The starting design is a nanobody (VHH) modelled against a bacterial transcriptional regulator of the MarR family. Its CDR3 lies along a loop of the target and reaches a nearby helix, while CDR1 and CDR2 make smaller contacts.

Target sequence: MIKIKRIYESSGDGDGYRILVDRLWPRGISKGSAHIDVWMKEVAPSADLRKWFNHETEKWEEFTRLYTRELTENKPMLLDIKKLEKEHKTVTLLYGAKDTEHNQAQVLLKVLEKI

Starting nanobody: EVQLLESGGGLVQAGDSLRLSCAASGRTSSTYTYGWFRQAPGKEREFVAAIILGLGETYYADSVKGRFTISRDNAKNTVYLQMNSLKPEDTAIYYCAAANFVILKGPPRESLYSYWGQGTQVTVSS

Co-folded model of the target and the binder:
């Protein structure tokens, strides 16, 4: 099972293995106290794609297309996540964005479900 | 992808020192965690040491703590394992391994590493 949760929500036992999928470390969270098992910076959208999107929801469909292409070109990291899901039964993808519908974790989840 | 090549193994006497090298090549800019594992004949492969780039944190198995030191030369893309006060029990094939993510909790499990070298033999005689 692969879940999505905002990093600022409470952690719980049902989260399983917790993976941060942002390129930048989230504000207000110390690395020493974070309930994060691994930080997968390189699975996040490229810096150029993130800057171009700039949280502009009218760009969401094109962002989805471009990020899906980036993920297809980074297949080993997708397979790493699937391996962790097999080992831990549950993986939770953690993201920092306030928009719960238009964030990179939503696209990543859809890509992972197809493999 | 990332290729790892170990070197520096050999035959030494108990109490000697030896330095292993792991040269990384390929797409190394996205590799954040390096580790050393070892496998003695007839035993399971076991964790020895890890270094997390950027954080600078290191982890050691209890059996080597205080005797072994993991380090990195960023300019050469090379990870080292300095092994001091070697014992016959340290006899094993030593493997370098790498992961494309930052491991934040505990010593990294073997399953977290995607890239592996072919290993270098270390033999410690009494």
């Amino acid at each position: 099972m692969i879940k999505i949760k905002r990093i600022y929500e409470s952690s719980g036992d049902g989260d399983g293995y917790r993976i941060l999928v942002d390129r930048l470390w989230p504000r207000g969270i110390s690395k020493g106290s974070a309930h994060i098992d691994v930080w997968m910076k390189e699975v996040a959208p490229s810096a150029d794609l993130r800057k171009w999107f700039n949280h502009e929801t009218e760009k969401w469909e094109e962002f989805t297309r471009l990020y899906t292409r980036e993920l297809t070109e980074n297949k080993p990291m997708l397979l790493d996540i699937k391996k962790l899901e097999k080992e831990h039964k549950t993986v939770t993808l953690l993201y920092g964005a306030k928009d719960t519908e238009h964030n990179q974790a939503q696209v990543l989840l859809k890509v992972l479900e197809k493999i | 992808e990332v290729q790892l090549l170990e070197s520096g193994g050999g035959l030494v006497q108990a109490g000697d020192s030896l330095r292993l090298s792991c040269a990384a090549s390929g797409r190394t800019s996205s590799t954040y965690t390096y580790g050393w594992f070892r496998q003695a004949p007839g035993k399971e492969r076991e964790f020895v040491a890890a270094i997390i780039l950027g954080l600078g944190e290191t982890y050691y198995a209890d059996s080597v703590k205080g005797r072994f030191t993991i380090s990195r030369d960023n300019a050469k893309n090379t990870v080292y394992l300095q092994m001091n006060s070697l014992k016959p029990e340290d006899t094993a094939i030593y493997y370098c391994a790498a992961a494309n993510f930052v491991i934040l909790k505990g010593p990294p499990r073997e399953s977290l590493y995607s890239y592996w070298g072919q290993g270098t033999q270390v033999t410690v005689s009494s």

Residues are numbered sequentially along each chain, not by an antibody scheme. In CDR3, Val102 and Leu104 form backbone hydrogen bonds with target Trp39 and Asp37, and Phe101 and Lys105 rest against the same loop. Further along, binder Arg109, Ser111 and Ser114 hydrogen-bond to helical target residues between Asp80 and His88.

Every structure described here, like every gain, loss or lack of change, is a computational estimate and not a measurement. Each variant is built on and compared with the reference, meaning the best design up to that point.

Leu104Lys replaces a CDR3 leucine whose side chain rests on target Trp25 and Ile36. The variant underperforms the starting design in silico by a wide margin. It has no reliably predicted binding position, so the lysine's contacts are unknown. A likely cause is the cost of bringing a charged group onto a hydrophobic patch.

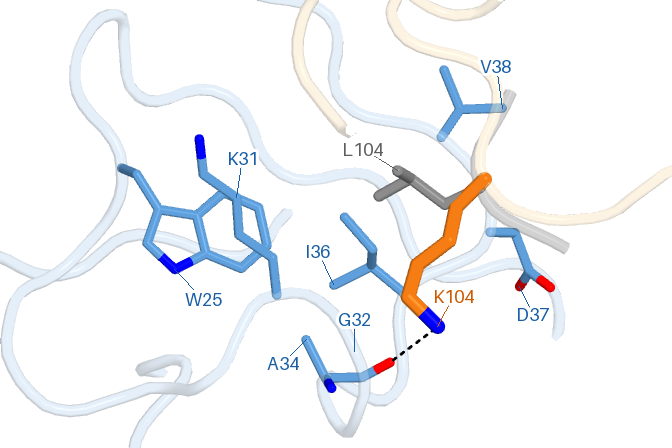
Leu104Lys, with the old side chain in gray, the new one in orange and target residues, including Trp25, Ile36 and Asp37, in blue. Here and below, any dashes link polar atoms that lie close in one sampled model; the text goes by what most predictions agree on, which may be fewer bonds.

Ser30Arg lengthens a CDR1 residue that touches target Glu42. In silico, the variant is about level with the reference, and the mutation is not kept. The arginine lies against Glu42 and forms a salt bridge with it. Such a pair may gain little here, since both charges give up water and the arginine loses freedom of movement.

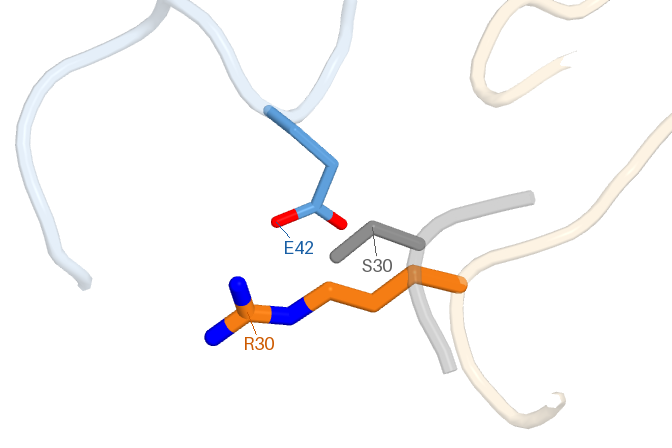
Ser30Arg beside target Glu42.

Val102Leu changes the CDR3 residue that both pairs with the backbone of target Trp39 and leans on that residue. This variant outperforms the reference in silico and takes its place. Leucine keeps both interactions and also reaches target Lys41. The added contact may help, but leucine also branches one carbon further from the backbone than valine does, which could ease crowding where the two chains pair.

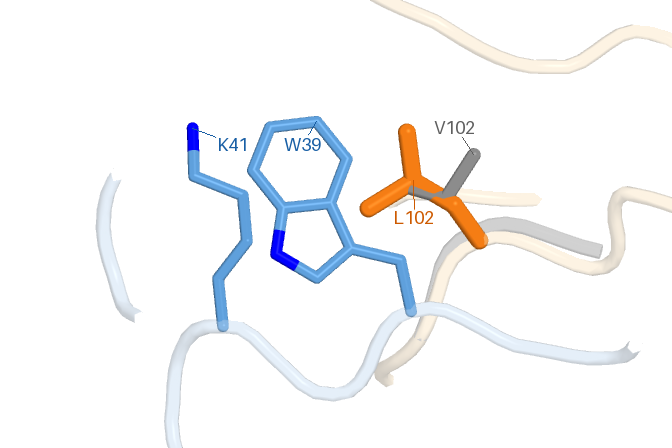
Val102Leu with target Trp39 and Lys41.

In CDR1, Tyr32Gln replaces a tyrosine that lies against target Lys41 and Glu42 and hydrogen-bonds to the latter. The variant outperforms the reference in silico, so Gln32 is carried forward with Leu102. Glutamine touches the same residues without the hydrogen bond. Elsewhere, binder Arg27 bonds to the backbone of target Glu73, Asn100 bonds to target Asp80 and Phe101 reaches target Leu84, while Ser30 draws away from Glu42. The smaller side chain may let the surrounding loops settle more favorably.

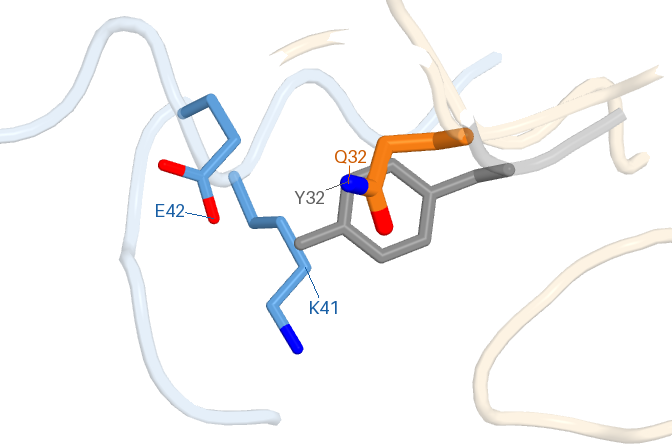
Tyr32Gln with target Lys41 and Glu42.

Leu102Ile swaps the leucine touching target Trp39 and Lys41 for its isomer. In silico it underperforms, and leucine stays. Isoleucine retains the backbone hydrogen bond and the contact with Trp39 but no longer reaches Lys41. The two residues are alike in size and hydrophobicity, so shape is the probable cause: isoleucine, like valine, branches next to the backbone.

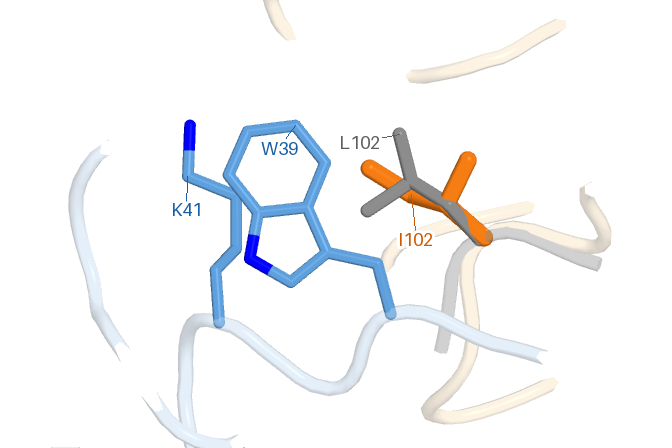
Leu102Ile with target Trp39 and Lys41.

Leu112His alters a CDR3 residue that only grazes target Tyr17 and Leu84. The variant underperforms the reference in silico and is dropped. Histidine gains a hydrogen bond to Tyr17, and binder Leu104 adds contacts with target Val38 and Trp39. These gains do not explain the decline, though partly burying a polar ring may cost more than the bond returns.

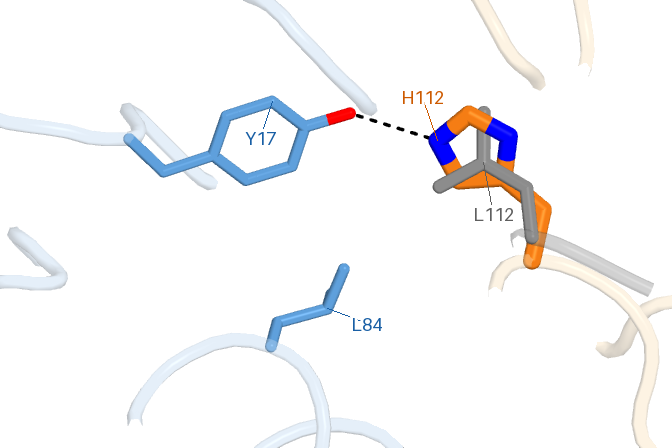
Leu112His near target Tyr17 and Leu84.

Ser30Arg is now made in the reference carrying Gln32 and Leu102, where the serine only brushes target Glu42 and Met77. Here it outperforms the reference in silico and is kept. The arginine lies against target Glu42 and Asn74 and hydrogen-bonds to Asn74. Binder Glu1 also meets target Pro76, while Asn100 loses its bond to target Asp80 and Phe101 its contact with target Leu84. As the same mutation is neutral in the starting design, the intervening changes have probably placed CDR1 where a long polar side chain can reach Asn74.

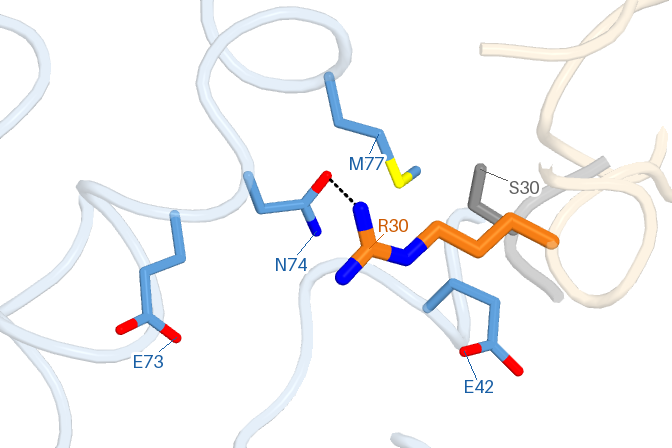
Ser30Arg among target Glu42, Glu73, Asn74 and Met77.

With Arg30 in place, Leu102Ile replaces a leucine that still touches target Trp39 and Lys41. The variant underperforms heavily in silico. Isoleucine again holds on to Trp39 and misses Lys41, and this time binder Leu55 also comes off target Lys31. Contacts regained by Gln32 with target Glu42 and by Asn100 with target Asp80 do not compensate. A branch beside the paired backbone may disturb the fit as far away as CDR2.

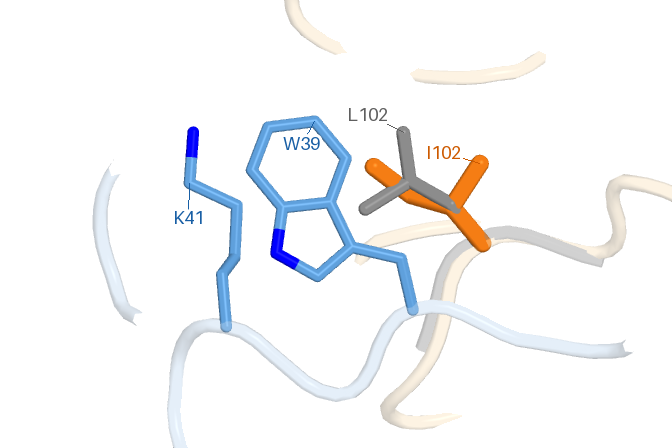
Leu102Ile in the Arg30 background, with target Trp39 and Lys41.

Leu55Ala shortens the CDR2 side chain that lies against target Lys31. In silico, this variant underperforms by a large margin. Alanine makes no lasting contact with the target, and binder Glu1 parts from target Pro76. Leucine probably covers the hydrocarbon stem of the lysine, giving CDR2 a foothold that a methyl group is too short to provide.

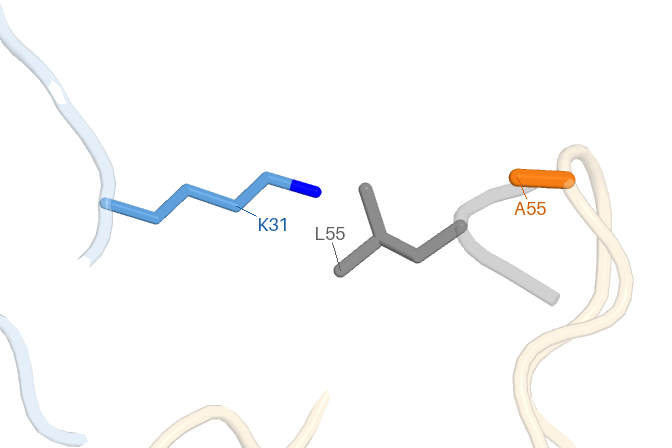
Leu55Ala beside target Lys31.

Pro108Asp puts an acidic residue in place of a CDR3 proline that has no persistent contact with the target. The variant outperforms the reference in silico and becomes the new one. Aspartate has no persistent contact either, so the contacts do not account for the gain. Freeing the backbone from the proline ring, or changing the loop's charge, may help indirectly.

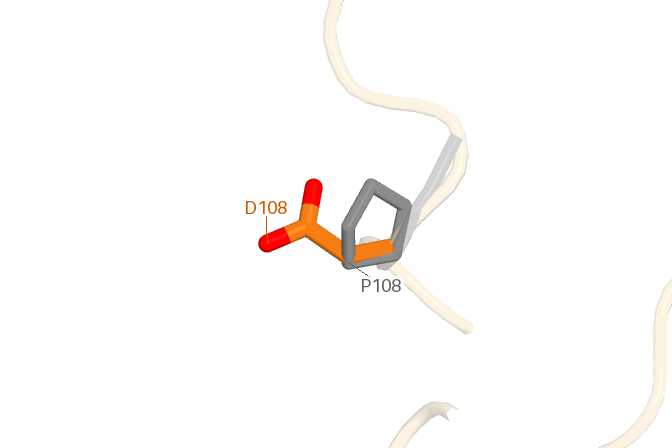
Pro108Asp, with no target residue near enough to be drawn.

Leu104Lys is made in this new reference, where the leucine nestles among target Trp25, Ile36, Val38 and Trp39. It greatly underperforms in silico. Lysine keeps the backbone bond to target Asp37 and hydrogen-bonds to the backbone of target Lys31, but of the hydrophobic cluster it touches only Ile36. Binder Leu55 picks up a contact with Trp39. The charged tip appears to turn toward a polar partner, leaving the cluster poorly filled.

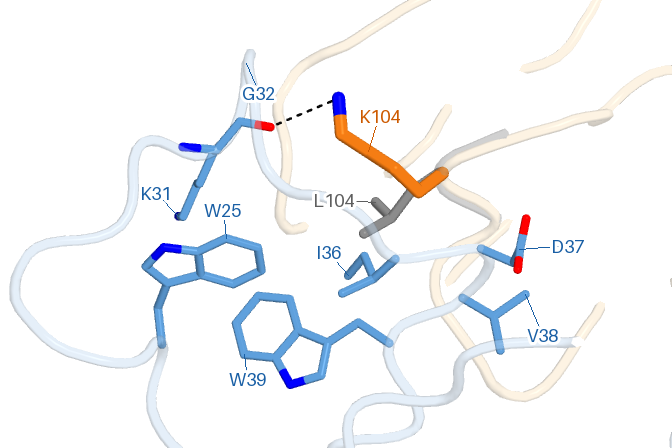
Leu104Lys with target Trp25, Lys31, Ile36, Asp37, Val38 and Trp39.

Leu104Gly removes the side chain from that same cluster altogether. The variant underperforms severely in silico, and the prediction settles on no dependable arrangement of the complex. Glycine could in principle make the same backbone hydrogen bond, but it offers nothing to fill the site and probably loosens the loop as well.

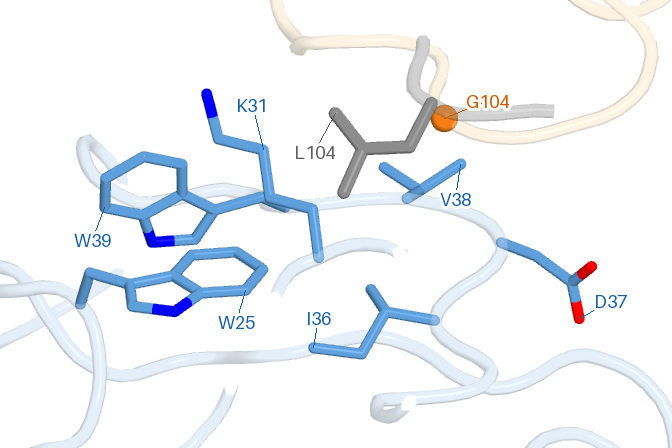
Leu104Gly with target Trp25, Ile36, Val38 and Trp39.

Lys105Leu changes the next CDR3 residue, which runs along target His35, Ile36 and Asp37 and pairs with the Asp37 backbone. In silico the variant underperforms, so lysine remains. Leucine preserves both interactions with Asp37 but loses His35 and Ile36. The long, flexible lysine probably follows this stretch better, and its charge may suit the nearby aspartate.

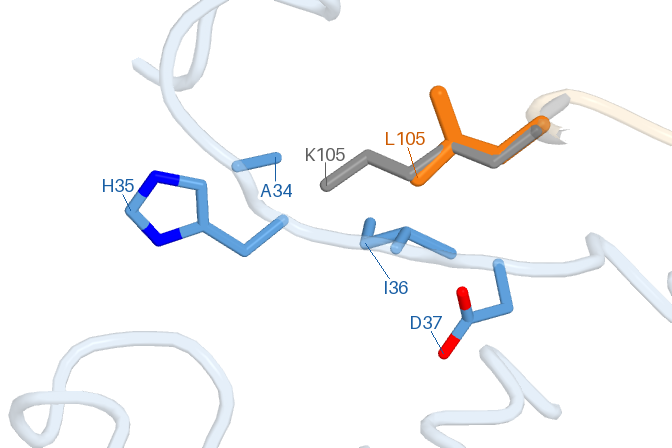
Lys105Leu along target Ala34, His35, Ile36 and Asp37.

Phe101Leu exchanges the CDR3 aromatic ring that sits against target Val38, Met40 and Asp80 for a smaller aliphatic group. The resulting design underperforms sharply in silico. Leucine still meets Val38 and Met40 but falls short of Asp80. Hydrophobicity alone seems insufficient here, with the breadth of the ring needed to span the target's loop and helix.

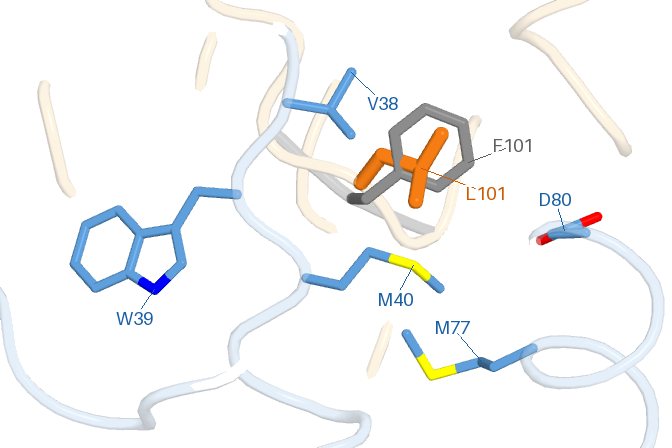
Phe101Leu with target Val38, Trp39, Met40, Met77 and Asp80.

Leu104Gln places an uncharged amide where leucine contacts target Trp25, Ile36, Val38 and Trp39. In silico, it underperforms the reference by a wide margin. Glutamine keeps the backbone bond and touches target Ile36, Asp37 and Val38, but neither tryptophan, and binder Lys105 loses Ile36. This suggests that a polar side chain suits the site poorly even without a charge.

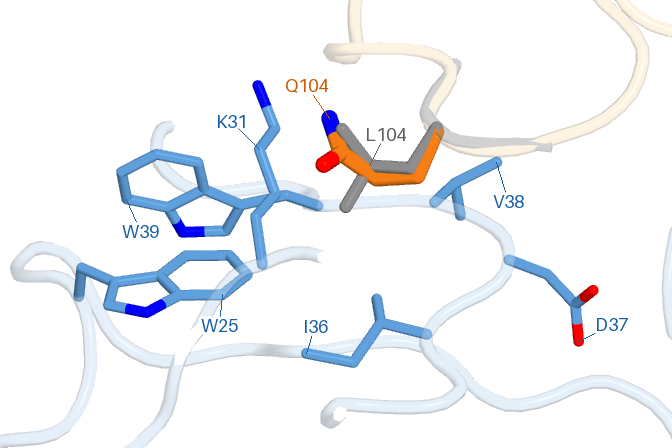
Leu104Gln with target Trp25, Ile36, Asp37, Val38 and Trp39.

Leu104Ser substitutes a small hydroxyl-bearing side chain for the leucine in that cluster. The variant strongly underperforms in silico. No trustworthy placement on the target emerges, so there are no new contacts to describe. Serine is probably both too short and too polar to cover the hydrophobic surface.

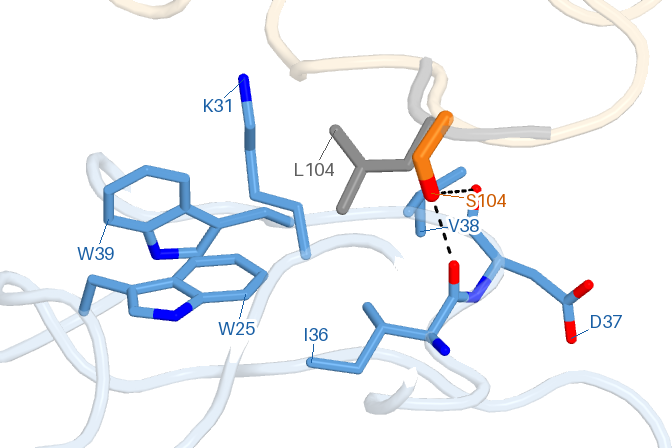
Leu104Ser with target Trp25, Ile36, Val38 and Trp39.

Leu104Asn replaces the same leucine, lying against the target's tryptophans, Ile36 and Val38, with a residue of similar size and branching. It underperforms greatly in silico. Asparagine keeps the backbone bond to target Asp37 and adds a hydrogen bond to the Ile36 backbone, but the hydrophobic contacts vanish and binder Lys105 comes off Ile36. With shape roughly conserved, the loss points to leucine's nonpolar character as what this site favors.

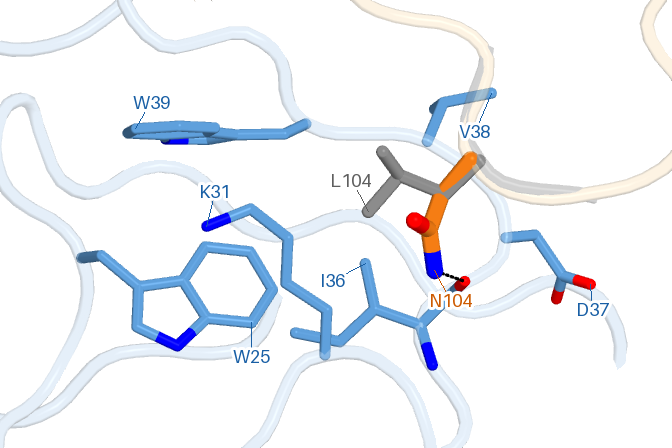
Leu104Asn with target Trp25, Ile36, Asp37, Val38 and Trp39.

Leu102Asn makes the same exchange at the leucine touching target Trp39 and Lys41. The variant roughly matches the reference in silico, and leucine is retained. Asparagine keeps both interactions with Trp39 and adds a hydrogen bond to its backbone, but does not reach Lys41. Binder Leu55 gains a contact with Trp39, while Lys105 loses target Ile36. The new bond may offset the lost contacts, and asparagine, like leucine, has no branch next to the backbone.

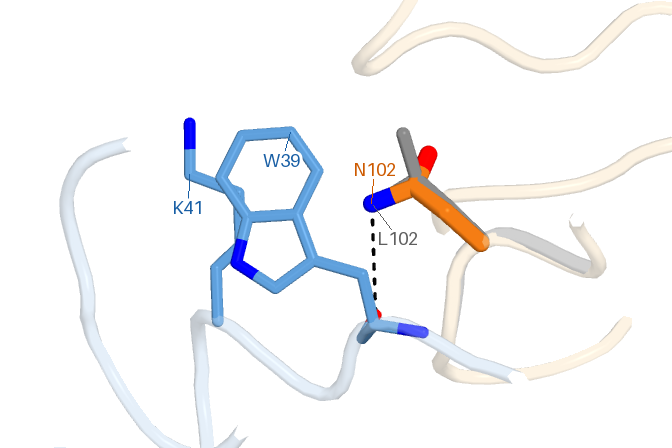
Leu102Asn with target Trp39 and Lys41.

The best design overall carries Ser30Arg, Tyr32Gln, Val102Leu and Pro108Asp. It far outperforms the starting design in silico, and its interface is predicted with confidence.

Final nanobody: EVQLLESGGGLVQAGDSLRLSCAASGRTSRTQTYGWFRQAPGKEREFVAAIILGLGETYYADSVKGRFTISRDNAKNTVYLQMNSLKPEDTAIYYCAAANFLILKGPDRESLYSYWGQGTQVTVSS

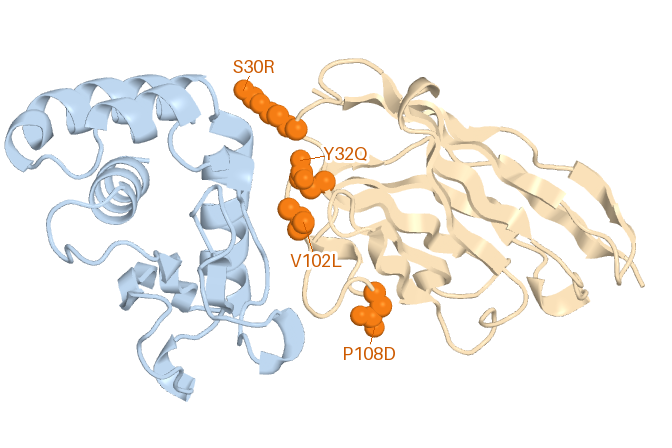
The whole final complex, with the target in pale blue, the binder in pale orange and the side chains that differ from the start as orange spheres.

The predictions favor a binder whose CDR3 pairs backbone to backbone with target Asp37 and Trp39 and backs that pairing with well-fitted side chains. Binder position 104 calls for a hydrophobic residue such as leucine against target Trp25, Ile36, Val38 and Trp39. Position 101 favors phenylalanine, spanning target Val38, Met40 and Asp80, and position 105 favors lysine, running from target His35 to Asp37. Position 102 accepts leucine or asparagine, so shape seems to matter more there than polarity.

Around this core, the models favor Leu55 against target Lys31, Gln32 against target Lys41 and, once Gln32 and Leu102 are present, Arg30, which in the final model hydrogen-bonds to target Asn74 and the Glu73 backbone. Aspartate is preferred to proline at 108 despite making no steady contact. The final model also has salt bridges from binder Glu57 to target Lys31 and from Arg109 to target Glu87, and hydrogen bonds from Arg109, Ser111 and Ser114 to the target helix, though no variant tests their worth.

On the binder, the predictions argue against glycine or a polar or charged residue at 104, valine or isoleucine at 102, smaller side chains at 55 and 101, leucine at 105 and histidine at 112. Above all, they disfavor trading the hydrophobic contacts of Leu104 for an extra hydrogen bond.